# Editing a minibinder against a bacterial MaoC-like protein

The binder covered an exposed β-strand edge on a bacterial MaoC-like domain-containing protein, along with a largely hydrophobic helical surface on one side and an arginine-rich sheet face on the other. The structures and binding outcomes described here were all predicted by computation, and none was measured.

Target sequence: MVAEFANAAGDDNPIHHDPEFAATTRFGRPIASGPQTTALLLGLTASHFSKKGAILGLEFWVRFRQPIYADETIRLEWIVVKVTPNEKLKGEIVELRGRIKGQNGKTSLGAKGRVLVTDQL

Starting 70-residue minibinder: SRLRKLELFVQEITGGTSELREATVEIPEDAPLDTEVTVPVTVYDADGNEVGTETRTITKAEIESILNDF

Computed backbone of the complex, before any changes:
């Protein structure tokens, strides 16, 4: 999965692909790219809100805090912090806080998000 | 006290498989941090099919940790 995403993104950095190269680094084994882990976390908002209507991502802010290894079990979490009706956009602006937690219980990625949820695209 | 309605949605990914868990938590805004709330959780498989329900007890402190963990 990590290597497949990196290939699709045009990312040939050996830290995502080559176990022998990764073993020479301080990480010791392949790590997921920042774009991949960001895509997984942001994708969860699409999966969640698409059950309620259409969703448009408006803005996201991400902070990379710890590496995520290719073989690591991760937990993606979002919580809705504010919902504001918007008449002009014919929907609701949803403000979110999110994170990815690694197997060691530490936060590997922190995020803030704003999305529009509407039944009219 | 006013209730704060919070949506929590969580996905755990191991290898190429995942399940989605969704819950809504209502908690008083002025509740102490050790306040516990037990909520129903809907579980979906990787194809988006609802495959079960479970319960989760979450504290206000855990909610606050998600809110502030940027």
């Amino acid at each position: 999965m990590v290597a497949e995403f990196a290939n699709a993104a045009g990312d040939d950095n050996p830290i995502h692909h080559d176990p022998e190269f990764a073993a020479t680094t301080r990480f010791g084994r392949p790590i997921a790219s920042g774009p991949q882990t960001t895509a997984l976390l942001l994708g969860l908002t699409a999966s969640h809100f698409s059950k309620k209507g259409a969703i448009l991502g408006l803005e996201f802010w991400v902070r990379f805090r710890q590496p995520i290894y290719a073989d690591e079990t991760i937990r993606l979490e979002w919580i809705v912090v504010k919902v504001t009706p918007n008449e002009k956009l014919k929907g609701e602006i949803v403000e979110l806080r999110g994170r990815i937690k690694g197997q060691n219980g530490k936060t590997s990625l922190g995020a803030k998000g704003r999305v529009l949820v509407t039944d009219q695209l | 006290s006013r209730l704060r309605k919070l949506e929590l949605f969580v996905q755990e990914i191991t290898g190429g498989t995942s399940e989605l868990r969704e819950a809504t938590v209502e908690i008083p805004e002025d509740a102490p941090l050790d306040t516990e709330v037990t909520v129903p959780v809907t579980v979906y498989d990787a194809d988006g099919n609802e495959v079960g329900t479970e319960t989760r007890t979450i504290t206000k402190a855990e909610i606050e940790s998600i809110l502030n963990d940027f």

The binder's first strand paired with the target backbone at I74, L76, W78 and V80, while its helix and tail lay across the sheet. Each candidate made two edits to the template, meaning the best design so far.

## Candidate 1: L8->Y and L67->R

L8->Y with L67->R was predicted to improve binding. Binder L8 had only grazed target W78, whereas tyrosine lay against target E77 and I79 and hydrogen-bonded to E77. In the binder helix, R67 kept leucine's contacts with target I79 and V81. Tyrosine's ring and hydroxyl plausibly suited this mixed polar and nonpolar patch, although neither edit was tested alone. Both were carried forward.

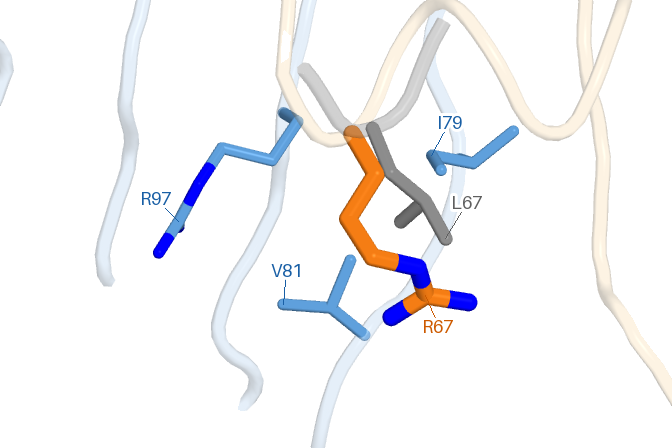
L67->R beside target I79, V81 and R97, with the old side chain gray, the new one orange and target residues blue. These views use one predicted model apiece and draw its polar contacts as dashes; the description keeps to bonds found in a majority of the models.

## Candidate 2: G16->L and E19->I

G16->L and E19->I were predicted to boost binding greatly. Binder loop residue G16 had hardly reached target A70, but leucine nestled among target V2, A32, L40 and A70. Binder position 19, on the second strand, made no lasting contact before or after. Covering the hydrophobic patch seemed the likelier source of the gain, and this candidate became the template.

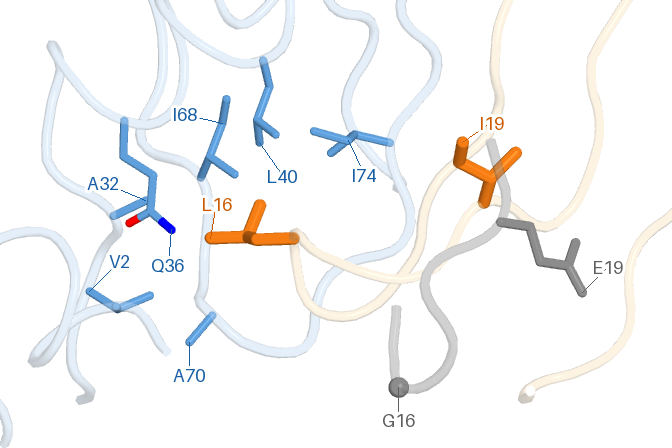
G16->L and E19->I, with the old binder overlaid on the new pose and target V2, A32, L40 and A70 shown.

## Candidate 3: F9->Q and S65->R

The pair F9->Q and S65->R was computed to be strongly unfavorable. Glutamine preserved the first strand's backbone bond to target W78 but lost phenylalanine's contacts with target T45, F49 and L96, leaving a polar amide in a greasy pocket. In the binder helix, R65 gave up serine's hydrogen bond to target R99. Either loss could have mattered, and neither edit was kept.

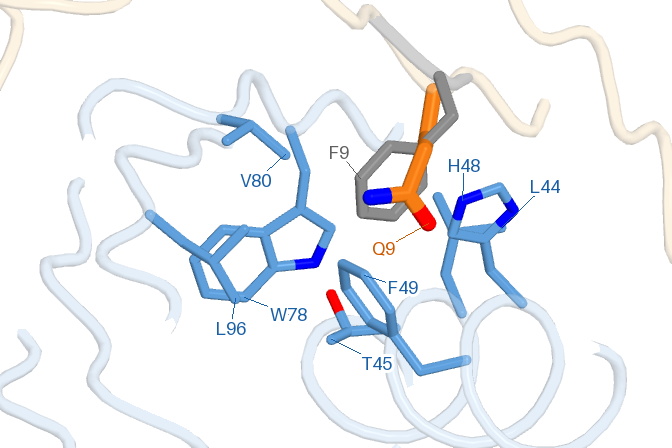
F9->Q among target L44, T45, H48, F49, W78 and L96.

## Candidate 4: E12->K and D69->E

E12->K plus D69->E was predicted to impair binding severely. Binder position 12 still touched target T73, but now carried a positive charge, possibly unwelcome near target R75. In the binder tail, E69 retained aspartate's salt bridge to target R99 and lost the one to target R65, suggesting that the longer side chain misplaced the charge. The template stood.

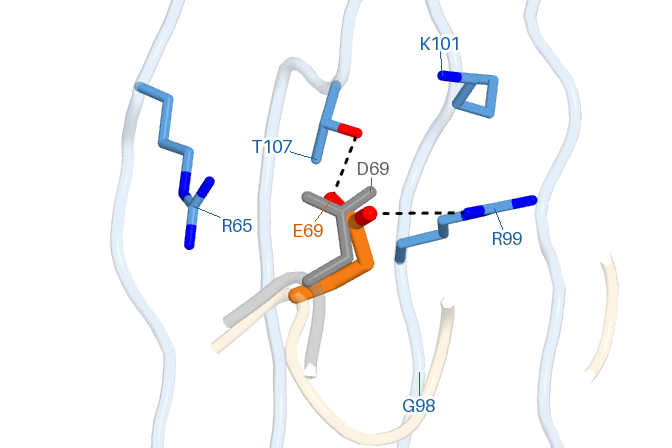
D69->E near target R65, R99 and T107.

## Candidate 5: V10->I and I13->L

Together, V10->I and I13->L were predicted to diminish binding and were dropped. On the binder's first strand, I10 kept valine's contact with target E77 but not R75. Binder L13 added target L40 and I74 to the existing packing against L76. These contacts did not clearly explain the decline.

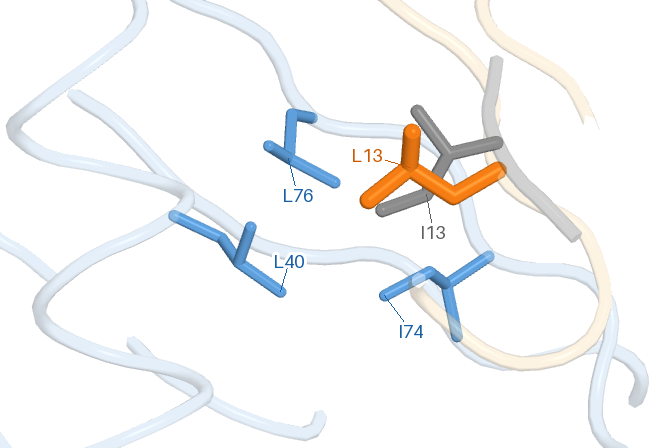
I13->L beside target L40, I74 and L76.

## Candidate 6: R4->N and F70->W

R4->N with F70->W left predicted binding about the same, and the template was retained. Binder loop position 4 had no persistent target contact either way. At the binder's terminus, tryptophan covered target W61, R63, G110, A111 and K112 as phenylalanine had, though the V62 contact and the tail's backbone bonds to target R63 and R65 disappeared. The site apparently tolerated another large aromatic.

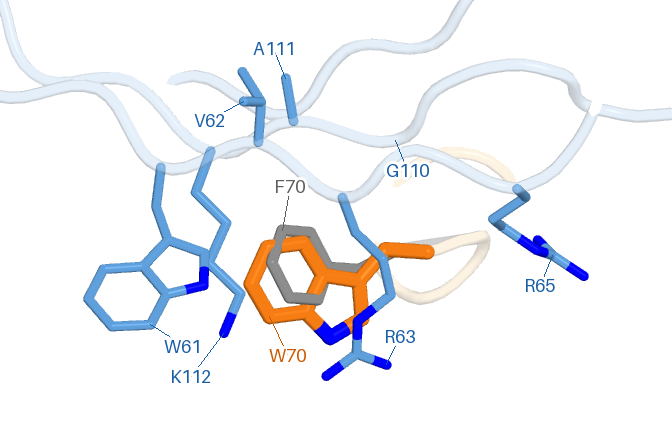
F70->W against target W61, R63, G110, A111 and K112.

## Candidate 7: E12->H and L16->I

E12->H and L16->I were predicted to destabilize the complex substantially and were discarded. Binder H12 contacted target R75 instead of T73. Binder I16 held target V2 and A70 and added I74, but lost A32 and L40. Isoleucine branches closer to the backbone than leucine, so shape may have mattered, as may the lost charge at position 12.

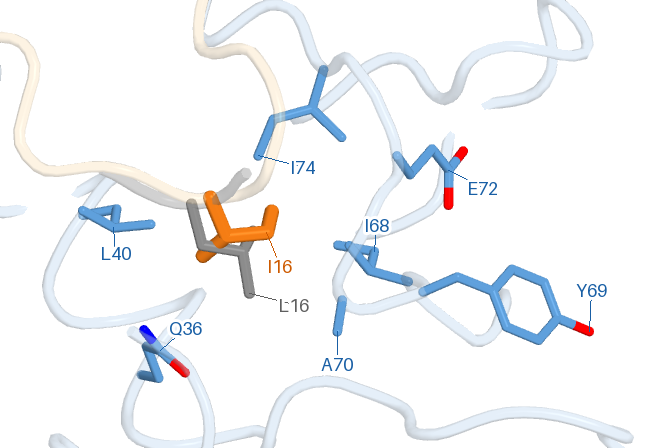
L16->I near target L40, A70 and I74.

## Candidate 8: Q11->D and L16->V

Combining Q11->D with L16->V was computed to be highly unfavorable. Binder D11 kept glutamine's contact with target L44 and backbone bond to L76, but put a charge beside those nonpolar residues. Binder V16 merely brushed target M1 and V2, probably being too short to fill leucine's patch. Neither edit went forward.

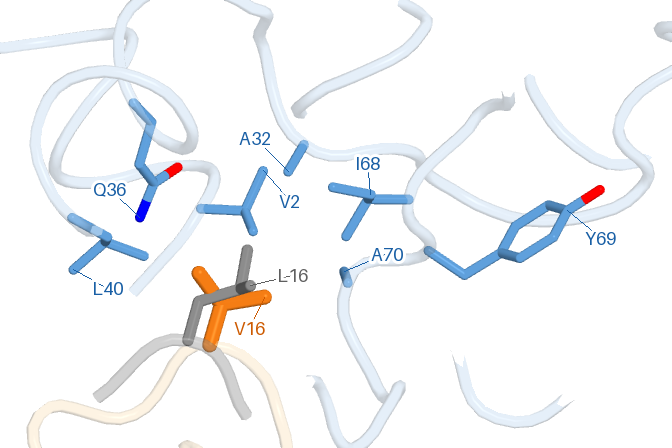
L16->V with target V2, A32, L40 and A70.

## Candidate 9: Y8->V and I66->L

Y8->V alongside I66->L was predicted to impair binding, so the template stayed. Binder V8 still met target I79 but lost tyrosine's packing and hydrogen bond with E77. In the binder helix, L66 traded target R97 for W78. The result fitted a useful role for tyrosine without isolating it.

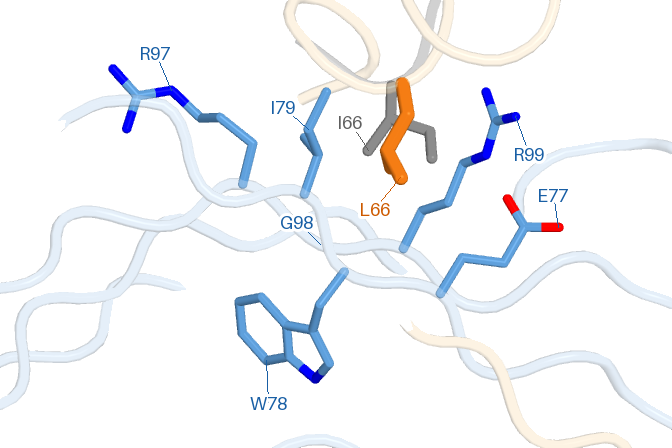
I66->L over target E77, W78, I79, R97 and R99.

## Candidate 10: I13->R and R67->L

I13->R and R67->L were computed to be roughly neutral and were not adopted. Binder R13 preserved the backbone bond to target I74 and the contact with L76, and also reached L40. Arginine's hydrocarbon stem perhaps stood in for isoleucine. Binder L67 touched target R97 instead of V81.

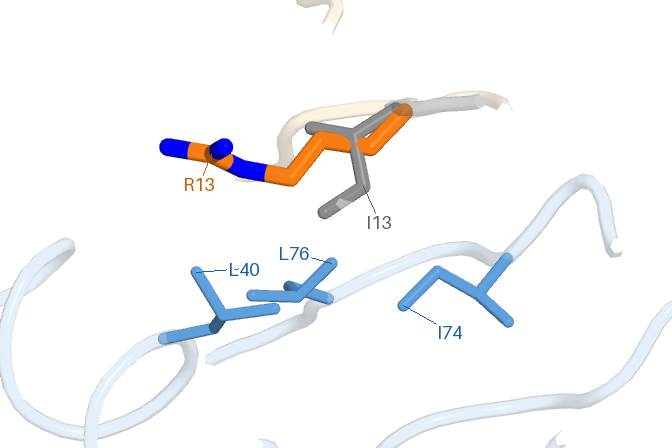
I13->R beside target L40, I74 and L76.

## Candidate 11: R67->S and F70->T

R67->S with F70->T was predicted to diminish binding sharply and was rejected. In the template, binder R67 rested on target V81, and binder F70 on the sheet around target W61 and A111. The candidate could not be placed reliably on the target, so its contacts were unknown. Removing the terminal ring was one plausible cause.

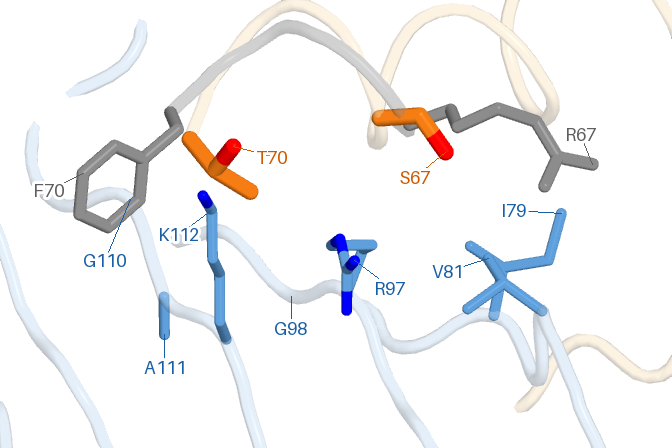
F70->T and R67->S with target V81, R97, A111 and K112.

## Candidate 12: L6->F and E12->G

L6->F and E12->G were predicted to destabilize the complex greatly. Binder L6 had leaned on target I79, whereas the bulkier phenylalanine only skimmed V80. Binder G12 lost the contact with target T73, and binder L16 slipped off target L40. Glycine's flexibility may have loosened the pairing strand. Both edits were left behind.

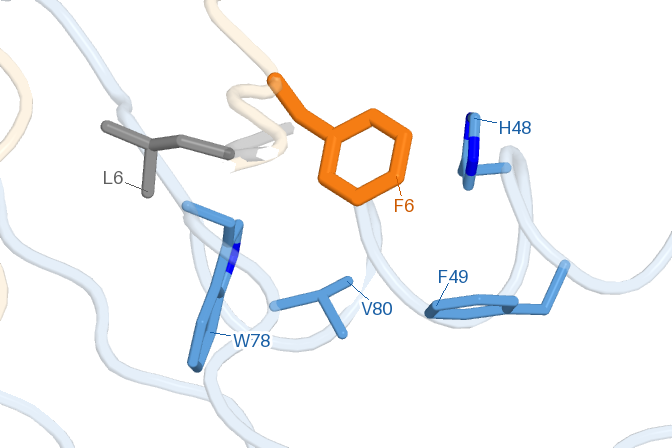
L6->F near target H48, F49, W78 and V80, with the old binder overlaid on the new pose.

## Candidate 13: E7->D and F9->L

E7->D plus F9->L was computed to be very unfavorable and was not kept. Both binder positions retained their backbone bonds, but D7 lost glutamate's hydrogen bond to target H48 and salt bridge to K52. Binder L9 no longer touched target T45, F49 or L96. Similar chemistry apparently could not make up for shorter reach.

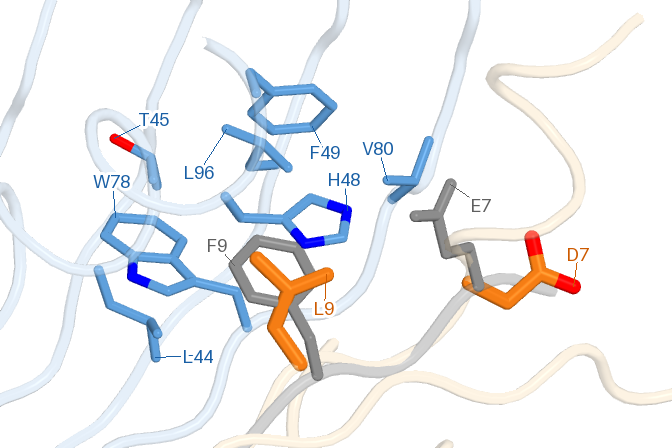
F9->L and E7->D beside target T45, H48, F49, W78, V80 and L96.

## Candidate 14: T17->Y and T24->L

T17->Y and T24->L were predicted to impair binding heavily, leaving the template unchanged. On the binder's second strand, position 17 still touched target M1 and position 24 still touched target H48. Binder E22 even gained a salt bridge to target K51, so the contacts left this outcome unexplained.

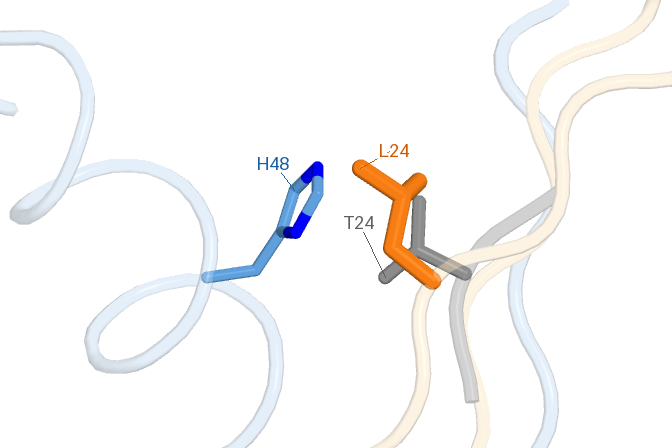
T24->L next to target H48.

## Candidate 15: E22->K and F70->L

E22->K with F70->L was predicted to diminish binding steeply and was set aside. On the binder's second strand, K22 replaced a glancing contact with target K51 by a hydrogen bond to S47, though like charges may have repelled. Binder L70 kept target W61, A111 and K112 but lost V62, R63 and G110, suggesting that leucine covered this surface less well than a ring.

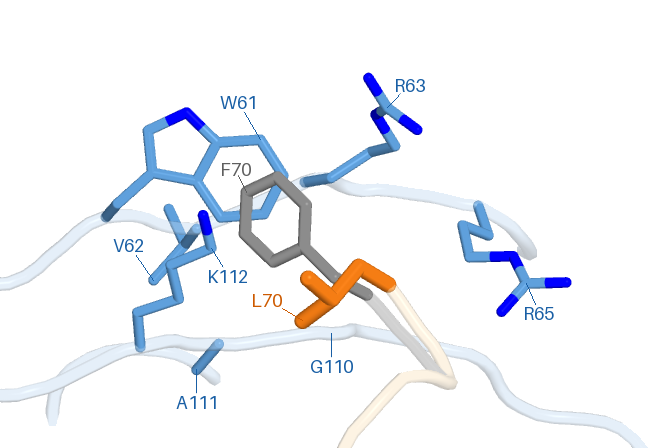
F70->L against target W61, V62, R63, G110, A111 and K112.

## Candidate 16: R67->V and D69->S

R67->V and D69->S were predicted to destabilize the complex severely and were not retained. No trustworthy bound arrangement emerged to compare with the template, where binder R67 met target V81 and binder D69 bridged target R65 and R99. Uncharged serine cannot form those salt bridges, a possible reason for the decline.

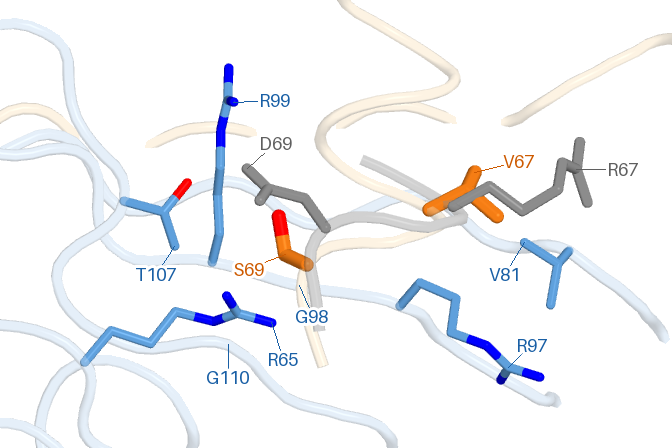
D69->S and R67->V with target R65, V81, R99 and T107.

## The final design

Candidate 2 was the best overall. Carrying L8->Y, G16->L, E19->I and L67->R, it was predicted to improve binding greatly over the start, with a confidently modelled interface.

Final sequence: SRLRKLEYFVQEITGLTSILREATVEIPEDAPLDTEVTVPVTVYDADGNEVGTETRTITKAEIESIRNDF

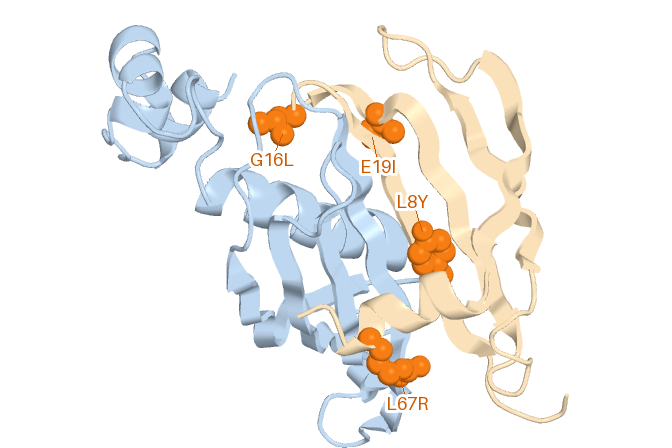
The final complex, with the target pale blue, the binder pale orange and side chains that differ from the start as orange spheres.

## What this target wants from a binder

The predictions favored a binder strand paired along the target's edge from E72 to V80, with hydrophobic anchors around it. These were binder F9 in the pocket by target F49 and W78, binder L16 on the patch by target A32 and L40, and a large aromatic, F or W, at binder position 70 near target W61.

The favored polar residues were binder E7 reaching target H48 and K52, binder Y8 bonding to target E77, and binder D69 between target R65 and R99. Every candidate that replaced binder E12 fared much worse, while binder positions 13 and 67 tolerated a joint exchange to arginine and leucine.

Because edits came in pairs, these individual preferences remained inferences. Taken together, the predictions argued against shrinking the aromatic anchors, using β-branched residues at binder position 16, removing the interface acids at 12 and 69, or treating aspartate and glutamate as interchangeable.